Substitutions in a nanobody against a RelE/ParE family toxin

An arginine projects from a helix of the target, a type II toxin-antitoxin system RelE/ParE family toxin, offering a binder both a charged tip and a long stem to rest against. The binder here is a nanobody of 120 residues, numbered sequentially along its chain. All structures are computed, and every effect on binding is estimated from those models rather than measured.

Target sequence: MFDIKYSRQAVKYLKSLDKTLVLRILHKIEKLKEEPIQHDSKTVEGYDEKLFRVRVGDYRILYEVDYKNNLIGIVKIEKRGRAY

Starting nanobody: EVQLVESGGGLVQPGGSLTLSCAASGFTLRSDIMAWYRQAPGKKRELVAGITSGGRTVYDDSVKGRFTISRDNAKNSVYLQMNSLRAEDTAVYYCARDDGINDDGFELVWGQGTLVTVSS

Backbone model:
């Protein structure tokens, strides 16, 4: 089972969201503790480390997995669907 | 059939305490998000507190430090401990279940509600 660490940006962003949405996001993140690669996990290009993302509604959760330390780092949470 | 039955509401003086209970049936509390909402007359139903399957909690800022949500999966129940009650906490309180399976949003299952009145 993995431990979860949140980036400063992820913490700040969660504080700005509707609390019902926060509950759903936290629940999705908890699933990563048991299985770091979910059905909807995809890799994200352009980073030095392998970065994955999963989704909750219109939002995506970008995370990295450290199998050596059994650690998942929540790098960023953002609203998806922005073209630009 | 999934059902949620709230109890523990009543009349209480400001500064007092109440414990609300939510008994679940038709499913076993395990992987669900459970929450308490409240609705004051003429206002929208609002989240009070929520708890994930892993025990992470979220509180509305107006109740943080005064209310505590908990779950007891062995009793198939969810609780809301309300301390330092204020007049503005007067509302019908609803237990709600989000099964957490659908990632895109979904309907909550609601209880019937229990009335809390905070008045001198």
């Amino acid at each position: 089972m993995f431990d979860i660490k949140y980036s400063r940006q992820a913490v700040k962003y969660l504080k700005s969201l509707d609390k019902t949405l926060v509950l759903r996001i936290l629940h999705k993140i908890e699933k990563l503790k048991e299985e770091p690669i979910q059905h909807d996990s995809k890799t994200v290009e352009g980073y030095d480390e392998k970065l994955f993302r999963v989704r909750v509604g219109d939002y995506r959760i970008l995370y990295e997995v450290d199998y050596k330390n059994n650690l998942i780092g929540i790098v960023k949470i953002e609203k998806r669907g922005r073209a630009y | 059939e999934v059902q949620l039955v709230e109890s523990g509401g009543g009349l209480v003086q400001p500064g007092g305490s109440l414990t609300l209970s939510c008994a679940a049936s038709g499913f076993t509390l395990r992987s669900d998000i459970m929450a308490w909402y409240r609705q004051a007359p003429g206002k929208k139903r609002e989240l009070v507190a929520g708890i994930t399957s892993g025990g992470r909690t979220v509180y509305d800022d107006s109740v943080k430090g005064r209310f505590t949500i908990s779950r007891d999966n062995a009793k198939n129940s969810v609780y809301l401990q309300m301390n330092s009650l204020r007049a503005e906490d007067t509302a019908v309180y609803y237990c709600a279940r989000d099964d957490g399976i659908n990632d895109d949003g979904f309907e909550l299952v609601w209880g019937q509600g229990t009335l809390v009145t905070v008045s001198s």

That arginine is the target's R24, met by the binder's I33, D98 and F106. The target's K19, L23, H27 and E30 lie along the same helix. Each mutant is compared with the baseline, the best design so far, and its substitutions are kept only if it does better.

The first mutant carries S53T and F106E. In CDR2, S53 hydrogen bonds to the target's H27, while F106 in CDR3 lies against the target's R24. Predicted binding after these substitutions is far weaker. No reliable pose emerges. Losing the aromatic ring or crowding position 53 with a methyl group could each be responsible.

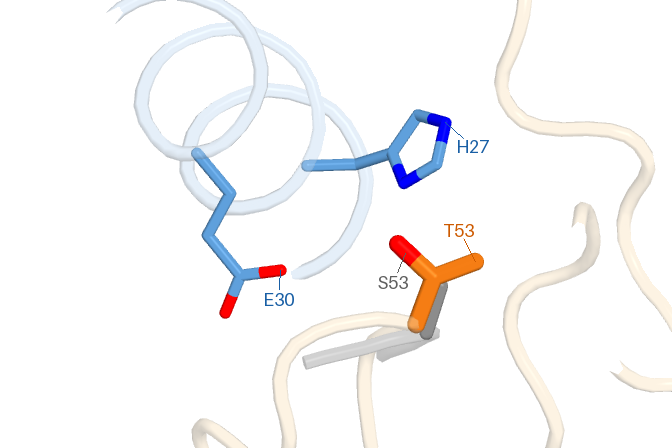
S53T near the target's H27 and E30, with the old side chain gray, the new one orange and target residues blue. In every panel, a dashed line is a polar contact in that particular model; the description keeps to bonds found in a majority of the models.

In CDR1, the backbone of S31 hydrogen bonds to the target's H27, and I33 nestles among the target's L23, R24 and H27. Consider S31E with I33K, which greatly worsens modelled binding. The binder cannot be placed with confidence. Lysine plausibly suits neither the leucine nor the positive arginine, though S31E may contribute.

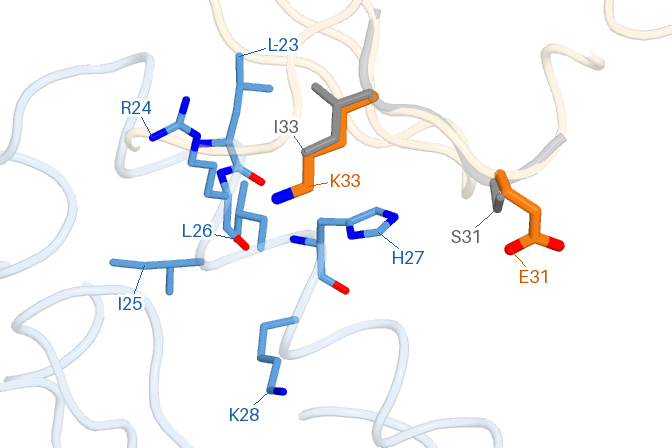
I33K and S31E laid onto the baseline pose, with the target's L23, R24, I25, L26, H27 and K28.

Y59E in CDR2 and D104N in CDR3 replace residues that only graze the target's K19 and G57, respectively. According to the prediction, they make the binder no better or worse at holding the target. Both still make only glancing contact, N104 now also with the target's R24. The binder's N102 gains a backbone hydrogen bond to that arginine, apparently without net benefit.

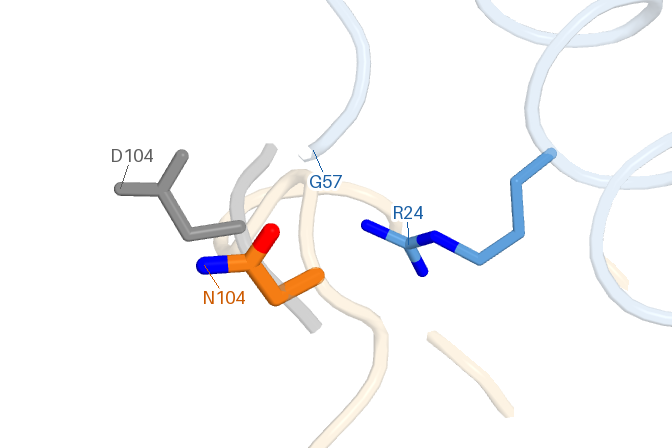
D104N with the target's R24 and G57.

G50W enlarges a CDR2 glycine that just reaches the target's L23. It is worth a look because it severely impairs predicted binding. The model finds no convincing pose, probably because tryptophan fills space that the target's helix needs.

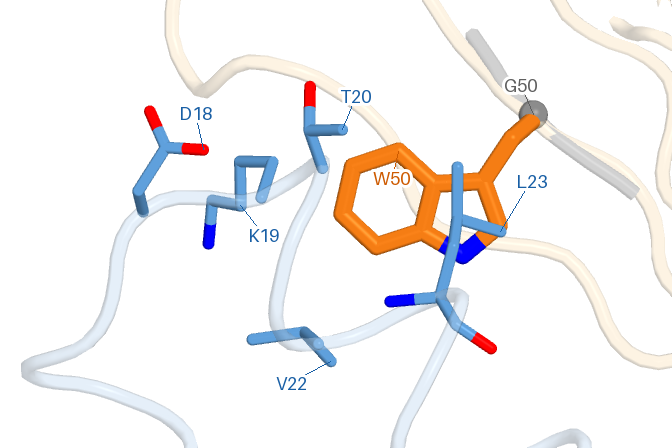
G50W laid onto the baseline pose, with the target's D18, K19, T20, V22 and L23.

R56K alters a CDR2 arginine that hydrogen bonds to the target's Y6 and leans on its L26. With R56K, the modelled complex seems just as tightly bound. Lysine keeps the leucine contact and loses the hydrogen bond, which suggests that this bond adds little.

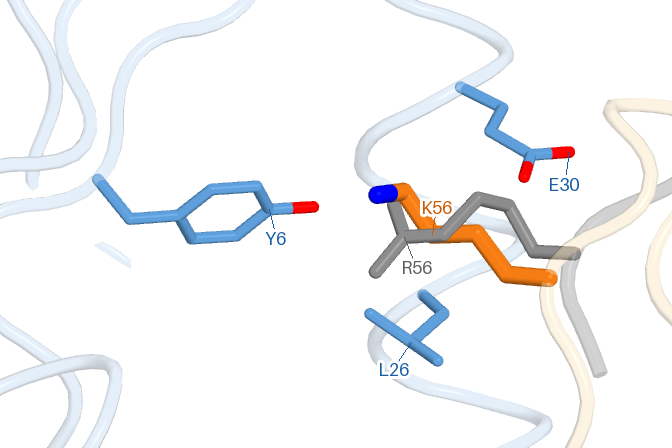
R56K with the target's Y6, L26 and E30.

R30D reverses the charge of a CDR1 residue that has no lasting contact with the target. Computed binding after R30D is about the same. The aspartate also stays clear, and the binder's S31 and R56 lose their hydrogen bonds to the target at no evident cost. Position 30 seems too peripheral for its charge to matter much.

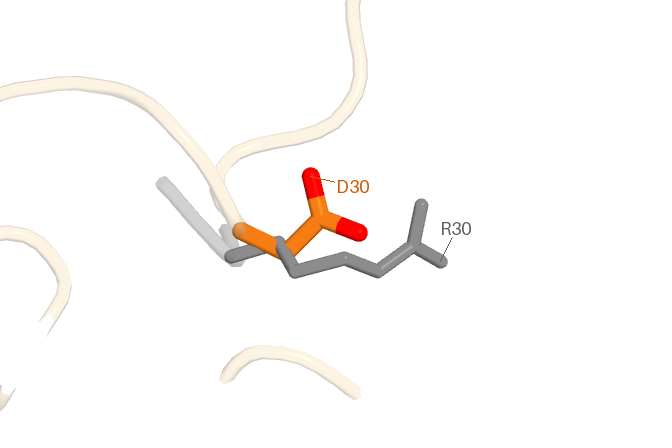
R30D, with no target residue close enough to draw.

The binder's G50 and Y59 lightly brush the target's L23 and K19, respectively. Consider G50K with Y59W, which is expected to worsen binding greatly. There is no dependable pose to inspect. Y59W may share the blame, but the resemblance to G50W suggests that position 50 lacks room for a large side chain.

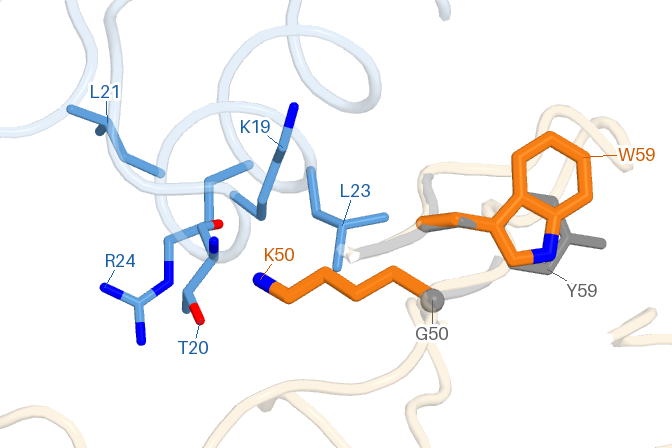
G50K and Y59W laid onto the baseline pose, with the target's K19, T20, L21, L23 and R24.

The next mutant pairs R30S, away from the interface, with R56K, at the arginine that meets the target's Y6 and L26. According to the prediction, the binder holds the target about as well as before. S30 makes no steady contact, and K56 merely skims the target's E30. Neither binder arginine appears essential.

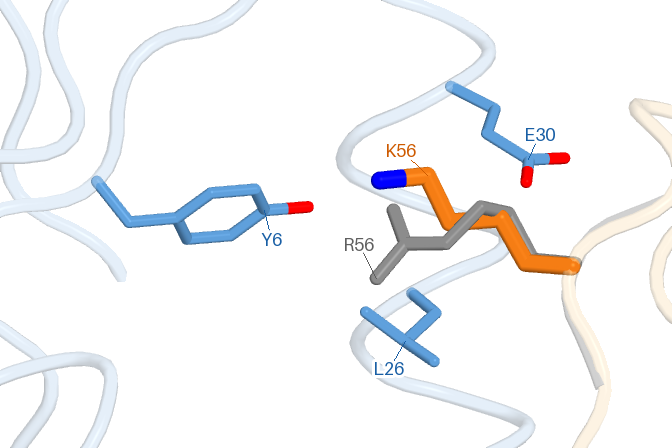
R56K beside the target's Y6, L26 and E30.

R30D now comes with G105R in CDR3, and neither original residue touches the target consistently. This pair is worth a look because it improves predicted binding. R105 only brushes the target's R24, but nearby the binder's D98 settles against that arginine, N102 forms a backbone hydrogen bond to it, and F106 reaches the target's L21. Since R30D alone changes little, G105R is the likely source, perhaps because replacing a flexible glycine steadies the loop. Both substitutions enter the baseline.

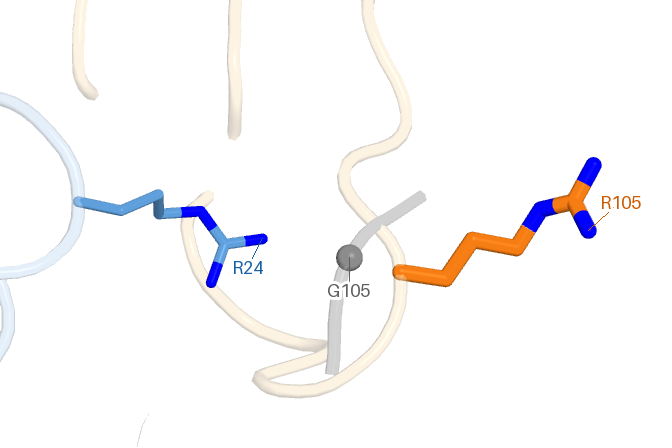
G105R with the target's R24.

R56K, at the contact with the target's Y6 and L26, is next joined by G100W, at a CDR3 glycine whose backbone hydrogen bonds to the target's K31. With these substitutions, the modelled complex seems more loosely bound. W100 lies on the target's K28 and V56, K56 rests on its E30, and the binder's D61 gains a salt bridge to the target's K19. However, the binder's N102 and D103 lose backbone hydrogen bonds to the target's R24 and G57, and F106 leaves the target's L21. Tryptophan may displace CDR3, costing more than the new contacts repay.

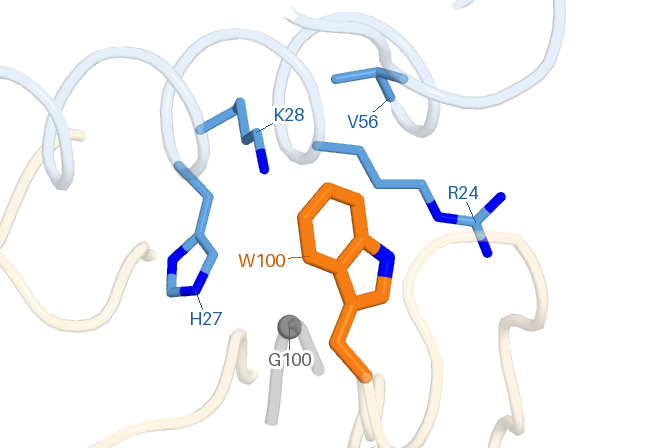
G100W with the target's R24, H27, K28 and V56.

R56S shortens the side chain that reaches the target's Y6 and L26, while D98K replaces the aspartate that presses on the target's R24 and forms a salt bridge with it. Predicted binding after the pair is much weaker, and no trustworthy pose remains. Turning the attraction to R24 into repulsion is a likely cause, although R56S is not tested separately.

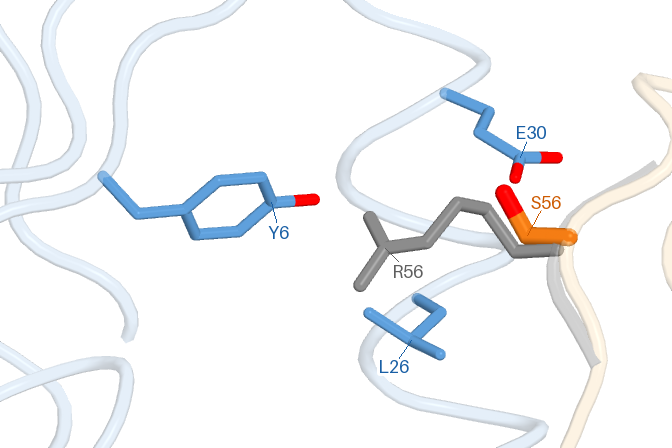
R56S laid onto the baseline pose, with the target's Y6, L26 and E30.

In the baseline, R56 still meets the target's Y6 and L26, and D99 in CDR3 grazes its H27. Consider R56K with D99R, which improves computed binding. K56 has only faint contact with the target's L26 and E30, and R99 has none that persists. Elsewhere, the binder's D61 and D104 form salt bridges to the target's K19 and R80, and S53 recovers its hydrogen bond to the target's H27. The backbone bonds from the binder's G100 and N102 disappear, as does a salt bridge from D103 to the target's K28. R56K alone is neutral in the starting design, so D99R may act indirectly through the loop's shape, but the contacts do not settle this. The baseline takes on both substitutions.

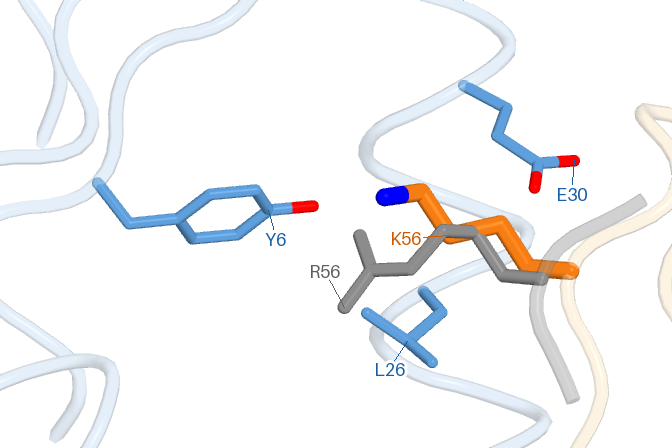
R56K near the target's Y6, L26 and E30.

N102G removes the side chain of a CDR3 residue that now has no regular partner on the target. According to the prediction, it leaves the binder's hold essentially unchanged. Glycine finds no partner either, and the binder's D103 loses its backbone bond to the target's G57. The asparagine side chain seems dispensable.

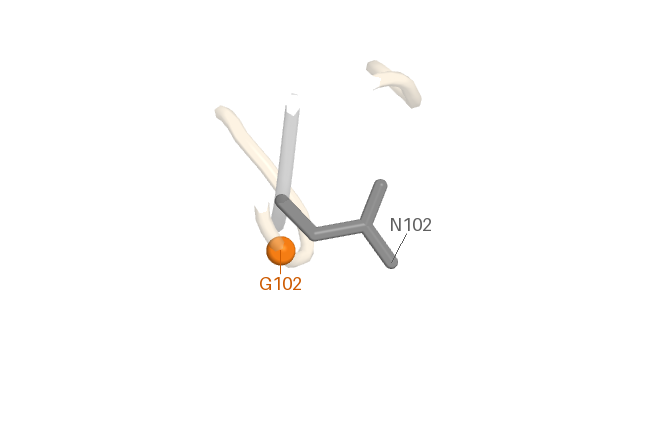
N102G, with no target residue near enough to show.

I51M and V58E both fall in CDR2, where I51 skims the target's L23 and V58 sits against its K19 and L23. The pair is worth a look because it sharply impairs modelled binding. No credible pose is found. Glutamate might seem a match for the lysine, but burying a charge against leucine is probably costly. An effect of I51M cannot be excluded.

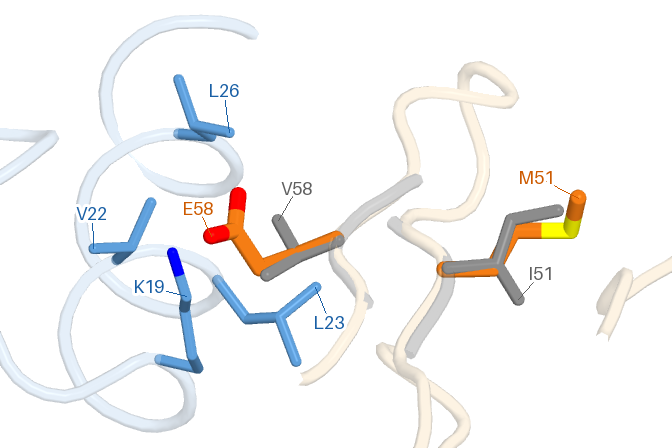
V58E and I51M laid onto the baseline pose, with the target's K19, V22, L23 and L26.

D103E lengthens a CDR3 residue that bonds backbone to backbone with the target's G57 and lies near the like charge of its D40. With D103E, the predicted complex seems more tightly bound. Glutamate keeps the backbone bond, adds a hydrogen bond to the target's H39, and fits against its D40 and R55. The binder's D104 also moves its salt bridge from the target's R80 to R55. The extra methylene apparently gives enough reach to outweigh the continuing repulsion from D40. D103E joins the baseline.

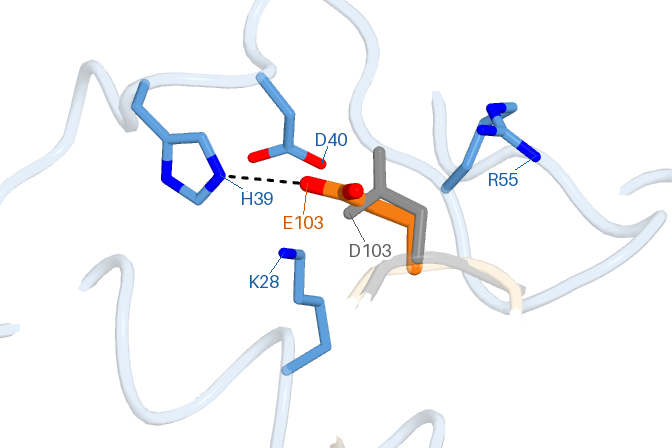
D103E with the target's K28, H39, D40 and R55.

S53V replaces the CDR2 serine that hydrogen bonds to the target's H27, and D98A trims the CDR3 aspartate that rests on the target's R24 and forms a salt bridge with it. Expected binding after these substitutions is far weaker. The model offers no placement firm enough to read contacts from. Neither valine nor alanine can make the polar bond of the side chain it replaces, which may explain the loss. The result echoes the mutants carrying S53T and D98K, but neither position is changed alone, so either or both could be responsible.

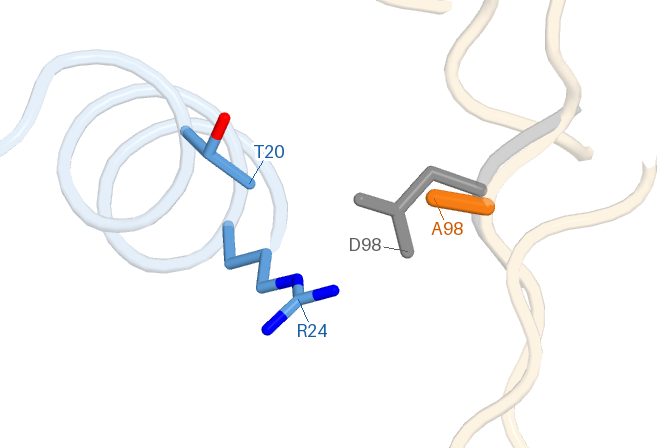
D98A laid onto the baseline pose, with the target's T20 and R24.

The binder's D30 in CDR1 and G100 in CDR3 both lack lasting target contacts in this baseline. Consider D30S with G100S, which leaves predicted binding about the same. Neither serine engages the target, so both positions seem to tolerate a small polar side chain.

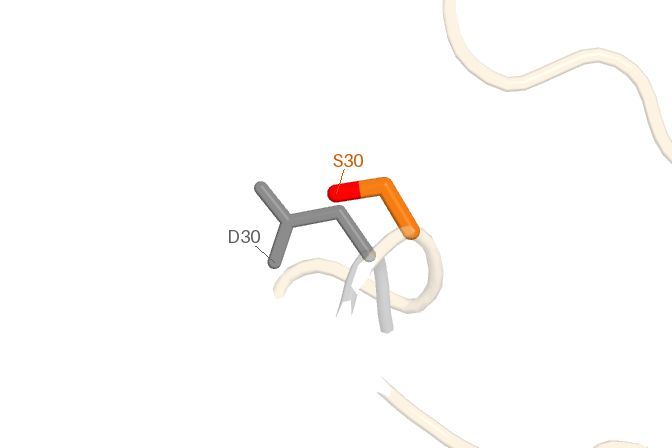
D30S, with no target residue within drawing distance.

The best design overall is the baseline reached with D103E, carrying R30D, R56K, D99R, D103E and G105R. It is predicted to bind far better than the starting nanobody, although confidence in its modelled interface is only moderate.

Final nanobody: EVQLVESGGGLVQPGGSLTLSCAASGFTLDSDIMAWYRQAPGKKRELVAGITSGGKTVYDDSVKGRFTISRDNAKNSVYLQMNSLRAEDTAVYYCARDRGINEDRFELVWGQGTLVTVSS

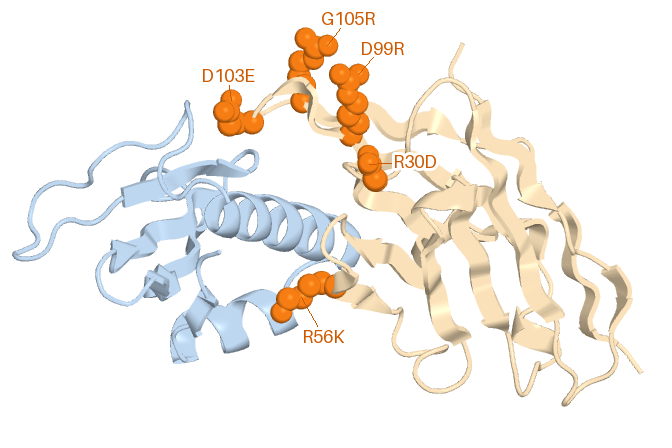
The whole final complex, with the target pale blue, the binder pale orange and the side chains that differ from the start as orange spheres.

The predictions favor a binder that covers the target's helix with nonpolar side chains: I33, L47 and V58 around the target's L23, with glycine at position 50 leaving room. At the target's R24 they favor an acid at binder position 98 and an aromatic ring at 106. The binder's small T52, S53 and G54 supply hydrogen bonds to the target's H27 and E30. Several of these preferences rest on modelled contacts or paired substitutions, so their individual weights are uncertain.

Beyond the helix, the models favor glutamate at binder position 103, reaching the target's H39 and R55, with aspartate beside it at 104. Arginines at 99 and 105 accompany predicted gains while making little direct contact, whereas positions 30 and 102 are tolerant and 56 accepts lysine. The changes to avoid appear to be bulk at 50 or 100, charge at 33, 58 or 106, removal of the acid at 98, and possibly a branched side chain at 53.